Nanobody variants against an archaeal B3/B4 domain protein

The target was an archaeal B3/B4 tRNA-binding domain-containing protein, and the sequence used may represent a single domain of it. The site was a patch of loops with adjoining helices and strands, mixing hydrophobic and charged side chains.

Target sequence: MQFVIDNSILAKFPEVKIGVLVAKNIDNSGSDAKLTSELRSVEEDVRSKLDVQTLVDNSKISDWRKAYSAFGSKPKTYKNSVEALIRRVLKGDELPDINKIVNIYNLISLKHILPAGGDDIDKVDGDVTLTIAKGGENFTLLGSLQEEVADEGEVIYQDNKEVLCRRWNWRECDKTKMTVETKNVCIVLEALESTTKEELSVALEELKEKVETFCKGETETFFLDKEKNKINF

Starting nanobody: QLQLVESGGGLVQAGGSLRLSCTASGSFSQMGWFRQGPGKEREFVASIYSYDGSTYYVDSVKGRFTISRDNAKNTLYLQMNSLKSEDTAVYYCAAAVFHGGDATIHWGKGTRVTVSS

The two are predicted to dock like this:
Amino acid sequence: MQFVIDNSILAKFPEVKIGVLVAKNIDNSGSDAKLTSELRSVEEDVRSKLDVQTLVDNSKISDWRKAYSAFGSKPKTYKNSVEALIRRVLKGDELPDINKIVNIYNLISLKHILPAGGDDIDKVDGDVTLTIAKGGENFTLLGSLQEEVADEGEVIYQDNKEVLCRRWNWRECDKTKMTVETKNVCIVLEALESTTKEELSVALEELKEKVETFCKGETETFFLDKEKNKINF
Amino acid sequence: QLQLVESGGGLVQAGGSLRLSCTASGSFSQMGWFRQGPGKEREFVASIYSYDGSTYYVDSVKGRFTISRDNAKNTLYLQMNSLKSEDTAVYYCAAAVFHGGDATIHWGKGTRVTVSS
Repeated sequence: MQFVIDNSILAKFPEVKIGVLVAKNIDNSGSDAKLTSELRSVEEDVRSKLDVQTLVDNSKISDWRKAYSAFGSKPKTYKNSVEALIRRVLKGDELPDINKIVNIYNLISLKHILPAGGDDIDKVDGDVTLTIAKGGENFTLLGSLQEEVADEGEVIYQDNKEVLCRRWNWRECDKTKMTVETKNVCIVLEALESTTKEELSVALEELKEKVETFCKGETETFFLDKEKNKINF
Repeated sequence: QLQLVESGGGLVQAGGSLRLSCTASGSFSQMGWFRQGPGKEREFVASIYSYDGSTYYVDSVKGRFTISRDNAKNTLYLQMNSLKSEDTAVYYCAAAVFHGGDATIHWGKGTRVTVSS
């Protein structure tokens, strides 16, 4: 399986950096009270350190809002994944306890202010590509709530058959969702100009350590940027 | 604790009309209707996005059913016209709560619709 950043993305967003964790033979069953407690602690840190009134001025959040505008997705309408998580937490909500893998990457996303998400790689058809949509590519929203199509010019993740995520990190598909039966995953951390490769590396290593602690399995990390835009795993 | 409460189900003659309501206790990014007929799996009926108002329907109900919402009342509606016996089902309100790119799906208890010939 390849993971590819298409050249059209690198041309438009030359500072993009993606950290990738591949974890195989994991145990995503059950729940873990220590993991849930860690997630709650990160939520409290967010509430103490961030303010909804100034959130858009945070450099990492501003990067993503600019990127969304650049591919035609108004940031007032379409929230990138990490901004959406932070806004829910600042509103007073606790993030749901979904499963161990999702709880882990939501924890990392909040802590480092980085979009995070992933796919069950046993459900991916062929390779995963980050690219610009031509328009009309099929997408099935998580929960099978509806069938959609990608708009021309939006940034998407797709496999060989359909869209896996619309508007870069805005909405995940149903086909590759994490479940308690998931054994093999690809998780990404996404960074733009305000996040250094060093910061991304720290977040990716913490993600790896938490997956090993709570889910076990065999893990491998990769970096993609304009100098290395494909990996095999 | 209930966050989605359906109402408006009942017995109706074929060719008749019925309006289902679903009152939500919170704000949801997307809401929709599913149904489960006797001996069948739950199936998608219709949905509406709150951010742009776009609507989607399963082919078997297009032109007969209309999904809408009242934001002031936080209420989702399904107007069902030209009802057929195959529309007999328990109708469930569903809503997505998005947390980043992921979602949790919340379900109502359901409301029964029986279409008699």

Nothing was measured experimentally; all structures and outcomes came from a model that predicts structure. Residues are numbered sequentially along each chain, without an antibody numbering scheme. Each round was built on and compared with the best design so far, called the parent.

Round 1 made S29L in CDR1 and S47G at the base of CDR2, and the variant scored below the parent. Binder Ser29 had only grazed target Arg171, while binder Ser47 had hydrogen bonded to target Gln146. Losing that hydroxyl was a plausible cost, but the variant could not be placed reliably, so its contacts were unknown. Neither mutation was kept.

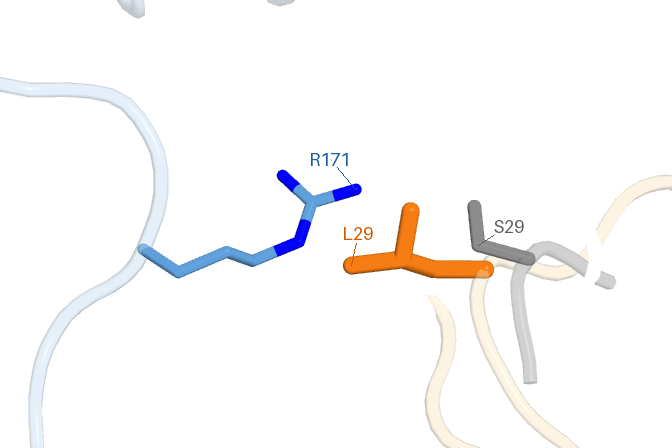
S29L near target Arg171, overlaid on the parent's pose, with the old side chain gray, the new one orange and target residues blue. The close-ups each come from a single predicted structure, whose polar contacts are dashed; the text counts only contacts that most of the models share.

Round 2 paired F98I with G100K in CDR3, a combination predicted to be tolerated, with no clear gain. Binder Phe98 had rested against target Leu141 and Arg171, whereas isoleucine only skimmed target Arg88 and Leu142. The pose shifted, and binder Lys100 reached target Ser81, Leu85, Tyr105 and Asn106 and hydrogen bonded to the Ala116 backbone, where glycine had made only light contact. A gain at one position may have offset a loss at the other. The parent stayed.

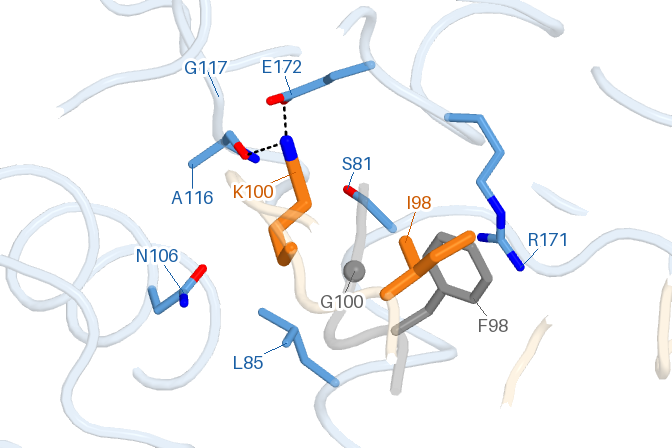
G100K and F98I, with target Ser81, Leu85, Asn106, Ala116 and Arg171.

In round 3, G100P and I105E were together predicted to be damaging. Binder Ile105 had lain against target Gly143 and Leu145, a patch that seemed ill suited to a carboxylate, and proline may have restricted the CDR3 backbone. With no dependable pose for the variant, both explanations remained tentative. The pair was dropped.

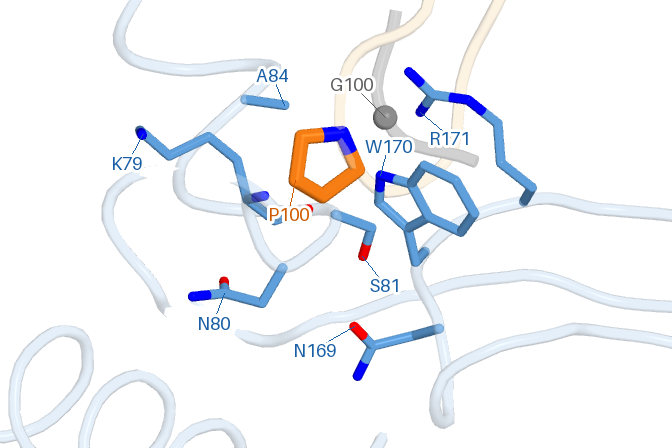
G100P overlaid on the parent's pose, near target Ser81, Ala84, Trp170 and Arg171.

Round 4 introduced Y51D in CDR2 and G101M in CDR3, and the variant was more likely to bind, by the model. Binder Tyr51 had leaned on target Thr77, Tyr78 and Trp170; aspartate instead formed a salt bridge with target Arg171. Binder Met101 contacted target Ser81 and Asn169, replacing glycine's backbone hydrogen bond to target Glu172. Nearby, binder Asp52 gained a hydrogen bond to target Tyr78. Charge pairing was a reasonable explanation, although neither mutation was tested alone. Both entered the parent.

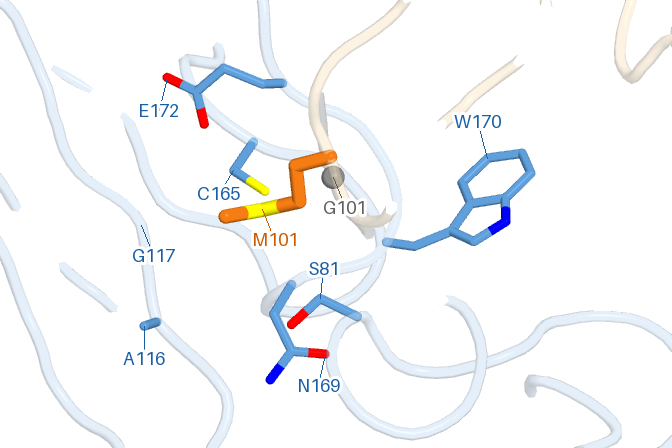
G101M beside target Ser81, Asn169 and Glu172.

Round 5 tested D102Y, which scored about level with the parent. Binder Asp102 had touched target Ile98 and Val102 and hydrogen bonded to Tyr105. Tyrosine kept the nonpolar contacts, added target Leu142 and Met178, and bonded to the Met178 backbone instead. The broader contact brought no evident benefit, and aspartate was retained.

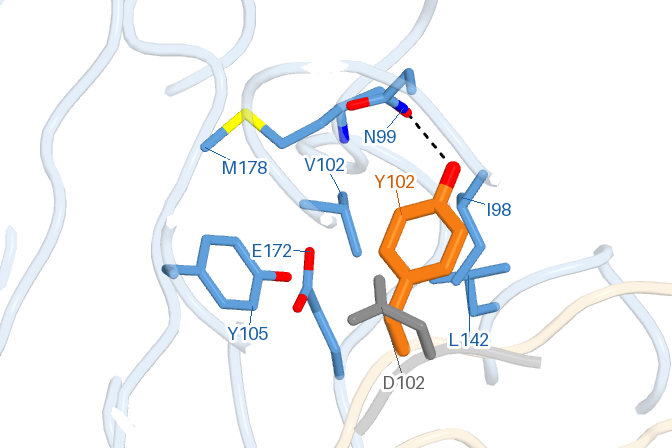
D102Y among target Ile98, Val102, Tyr105, Leu142 and Met178.

Round 6 made S54R in CDR2, and it was predicted to stabilize the complex. Binder Ser54 had no lasting contact with the target, but the longer arginine reached target Asp151 and formed a salt bridge. That attraction apparently outweighed the nearby positive charges of target Arg166 and Arg167. The mutation was carried forward.

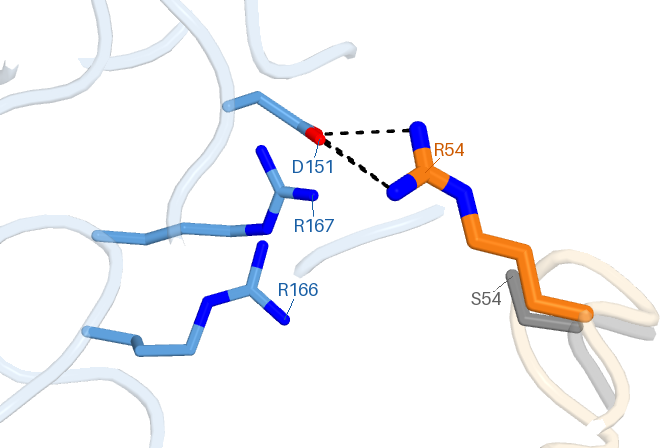
S54R with target Asp151, Arg166 and Arg167.

Round 7 combined H99Y and G100K, and the variant scored far below the parent. Binder His99 had contacted target Arg88 and Pro96, hydrogen bonding to the arginine. Tyrosine added target Leu95 but lost that bond. Binder Lys100 sat much as in round 2, while binder Met101 lost target Ser81 and binder Phe44 lost target Leu145. The missing hydrogen bond may have mattered, as may crowding between the adjacent lysine and methionine. Both mutations were discarded.

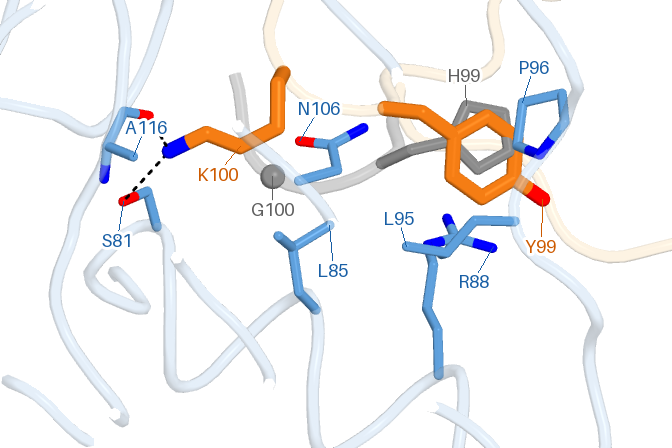
G100K and H99Y, with target Leu85, Arg88, Pro96, Asn106 and Ala116.

Round 8 changed the same positions with H99A and G100F, which were predicted to be very harmful. Binder Ala99 still met target Pro96 but no longer reached Arg88. Binder Phe100 made only glancing contacts around target Leu85 and Tyr105, and its ring had no polar group to offer the backbone there. The pair seemed to give up a polar contact for poorly fitted bulk, and the parent was unchanged.

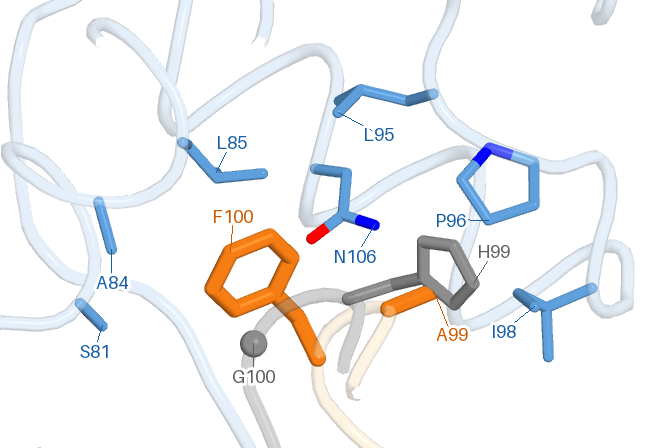
G100F and H99A near target Ser81, Leu85, Pro96 and Asn106, with the parent overlaid on the variant's pose.

Round 9 made G100K and M101G, and the pair was predicted to be advantageous. In a shifted pose, binder Lys100 lay along target Ser81, Leu85, Tyr105 and Asn106, a region glycine had hardly engaged. It also hydrogen bonded to target Asn106 and the Ala116 backbone and formed a salt bridge with Glu172. The restored binder Gly101 gave up methionine's packing for a backbone hydrogen bond to that glutamate. Lysine may fit best beside a small, flexible neighbour, though the accompanying mutations in rounds 2 and 7 prevented a clean comparison. This variant became the parent.

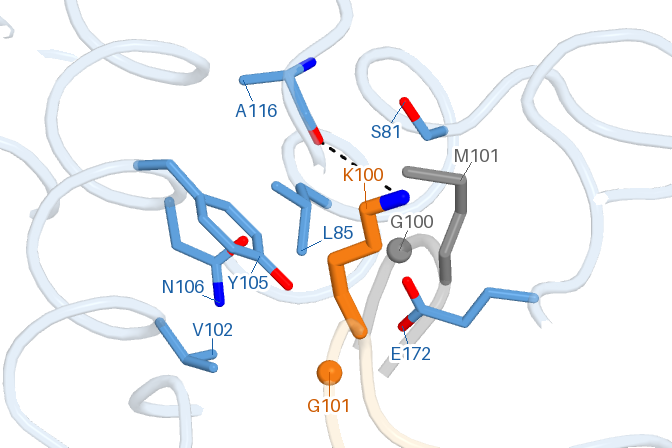
G100K and M101G, with target Ser81, Leu85, Tyr105, Asn106, Ala116 and Glu172.

In round 10, F98L with H99Y left the nanobody less likely to bind, by the model. Binder Leu98 preserved phenylalanine's contacts with target Leu141 and Arg171. Binder Tyr99 again spread over target Arg88, Leu95 and Pro96 without histidine's hydrogen bond to Arg88. That recurring loss suggested a preference for histidine, though the smaller leucine could also have contributed. Neither was adopted.

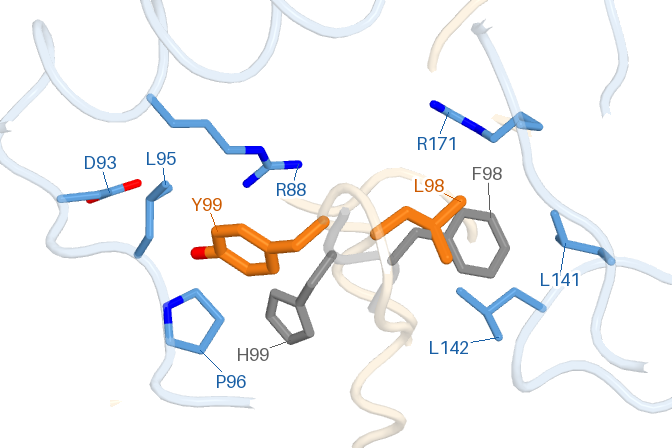
H99Y and F98L, with target Arg88, Leu95, Pro96, Leu141 and Arg171.

Round 11 tested G32K, which was predicted to destabilize the complex severely. Binder Gly32, just after CDR1, had sat at the edge of target Leu145. Lysine gained a hydrogen bond to target Ser144, but binder Gln30, Phe34 and Phe44 all lost contact with the leucine. Glycine probably left the room that this target side chain needed to settle against the nanobody, and it was retained.

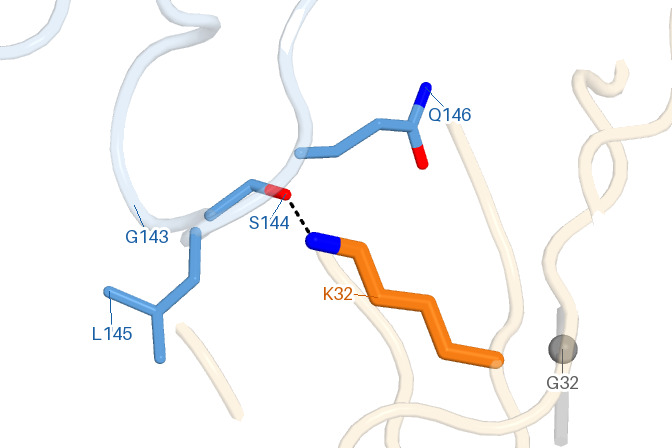
G32K beside target Gly143, Ser144, Leu145 and Gln146.

Round 12 paired Q30G with R54K and scored far below the parent. Binder Gln30 had rested on target Leu145 and hydrogen bonded to its backbone and to Gln146; glycine kept none of this. Binder Lys54 maintained arginine's salt bridge with target Asp151. The glutamine therefore looked like the larger loss, although the mutations were not separated. Both were set aside.

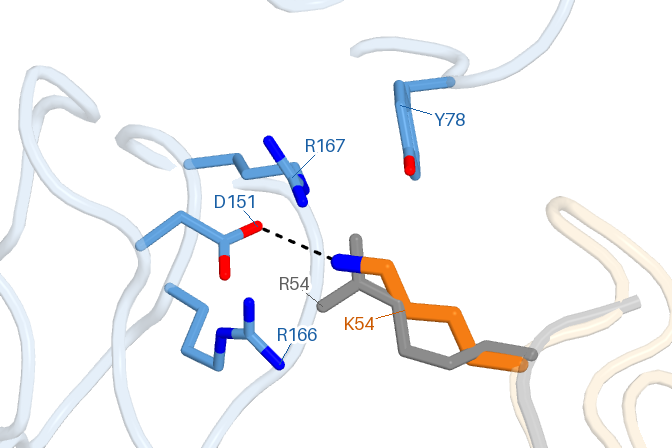
R54K with target Tyr78, Asp151, Arg166 and Arg167.

Round 13 introduced S29D and F98R, together predicted to be helpful. Binder position 29 had no persistent target contact before or after. Binder Arg98 kept phenylalanine's contact with target Leu141, though not with Arg171, and hydrogen bonded to the backbone of target Leu142 and Gly143, while its own backbone bonded to target Arg88. Arginine plausibly suited this loop by combining a nonpolar stem with a hydrogen-donating tip. The gain belonged to the pair, and came even though binder Lys100 lost its salt bridge with target Glu172. Both mutations joined the parent.

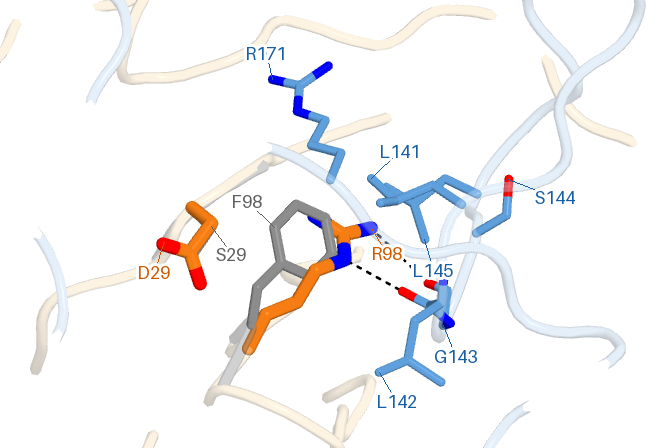
F98R and S29D, with target Leu141, Leu142, Gly143 and Arg171.

Round 14 made Y49I in CDR2, which was predicted to be highly damaging. Binder Tyr49 had fitted against target Leu141 and Arg171 and hydrogen bonded to Glu148. Isoleucine only brushed the glutamate, and binder Tyr56 lost its contact with it too. The shorter, branched side chain apparently replaced neither the ring's reach nor its hydroxyl. Tyrosine stayed.

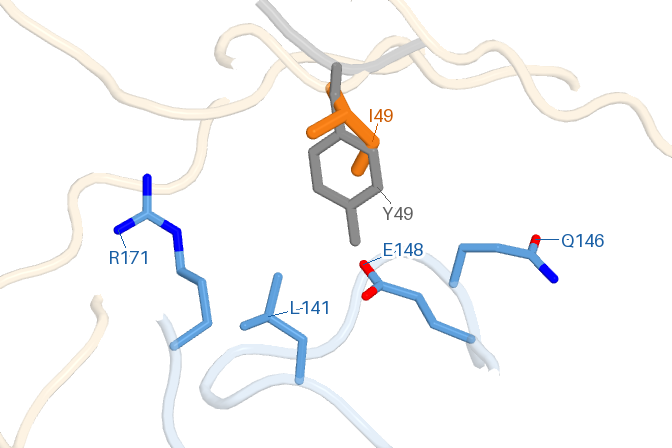
Y49I among target Leu141, Gln146, Glu148 and Arg171.

With Y56A in round 15, the nanobody was far less likely to bind, by the model. Binder Tyr56, at the end of CDR2, had covered target Gln146 and Glu148. Alanine presumably offered too little surface to do the same, but no trustworthy pose emerged to confirm this. The mutation was dropped.

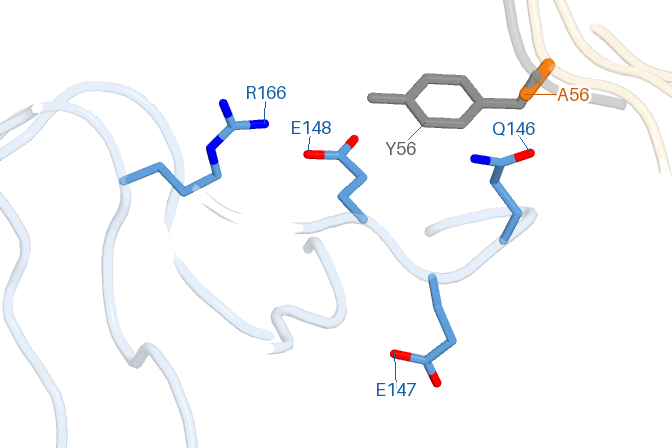
Y56A near target Gln146, Glu147, Glu148 and Arg166.

Round 16 combined Y49W and Y56N, and the pair was predicted to be strongly destabilizing. The model could not settle on a placement, leaving only the old contacts to reason from. Tryptophan at binder position 49 added bulk and removed the hydroxyl suited to target Glu148, while asparagine at 56 removed the ring that had covered target Gln146. Either could have been responsible, and the parent stood.

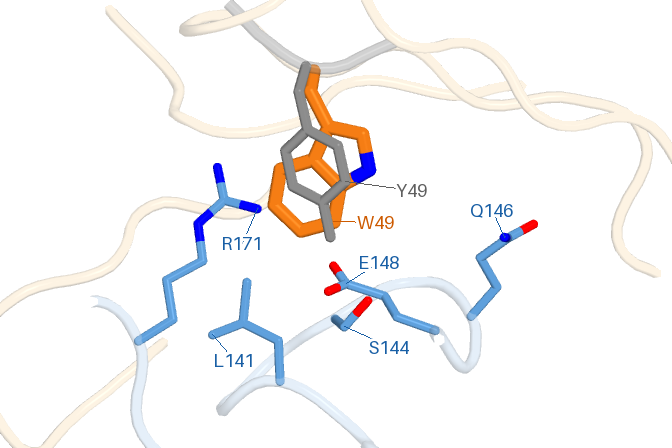
Y49W with target Leu141, Ser144, Gln146, Glu148 and Arg171.

Round 17 made D51M and R54N, and the variant scored far below the parent. Binder Met51 lost aspartate's salt bridge with target Arg171 and only grazed target Thr77, Tyr78 and Trp170. Binder Asn54 lost the bridge to target Asp151 and found no stable partner. The result was consistent with rounds 4 and 6, where these charges had arrived, and neither mutation was kept.

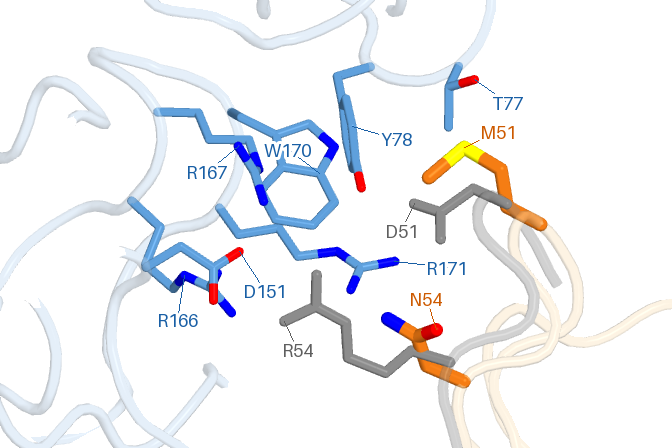
D51M and R54N, with target Tyr78, Asp151, Trp170 and Arg171.

The best design overall came from round 13. It carried S29D, Y51D, S54R, F98R and G100K, scored far above the starting nanobody and had a confidently predicted interface.

Final nanobody: QLQLVESGGGLVQAGGSLRLSCTASGSFDQMGWFRQGPGKEREFVASIYSDDGRTYYVDSVKGRFTISRDNAKNTLYLQMNSLKSEDTAVYYCAAAVRHKGDATIHWGKGTRVTVSS

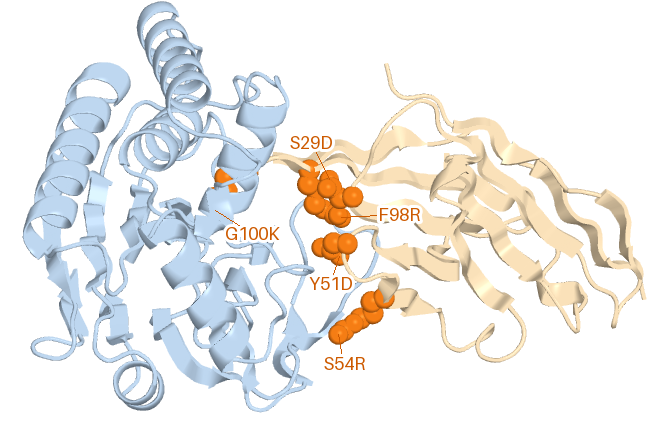
The whole final complex, with the target pale blue, the binder pale orange and side chains that differ from the start as orange spheres.

The predictions favored a binder that held the target loop at Leu145 and Gln146 closely. Binder Gln30, Phe34, Phe44, Ser47 and Ile105 supplied nonpolar surface and hydrogen bonds there, and Gly32 appeared to leave the necessary space. Tyrosines at binder positions 49 and 56 extended this patch to target Glu148, and replacing either alone was predicted to be very costly. Beyond it, the model favored complementary charges: an acid at binder 51 facing target Arg171, and a long basic side chain at binder 54 facing target Asp151.

In the binder's CDR3, where most evidence came from paired mutations, the favored arrangement was Arg98 bonding to the target backbone, His99 bonding to target Arg88, and Lys100 reaching target Ala116 with glycine beside it at 101. Position 102 accepted aspartate or tyrosine. The predictions argued against bulk at binder 32, smaller replacements for the tyrosines at 49 and 56, and neutralizing 51 and 54 together. With less certainty about individual causes, they also disfavored removing the hydrogen-bonding side chains at 30, 47 and 99, placing proline or phenylalanine at 100, and putting an acid at 105.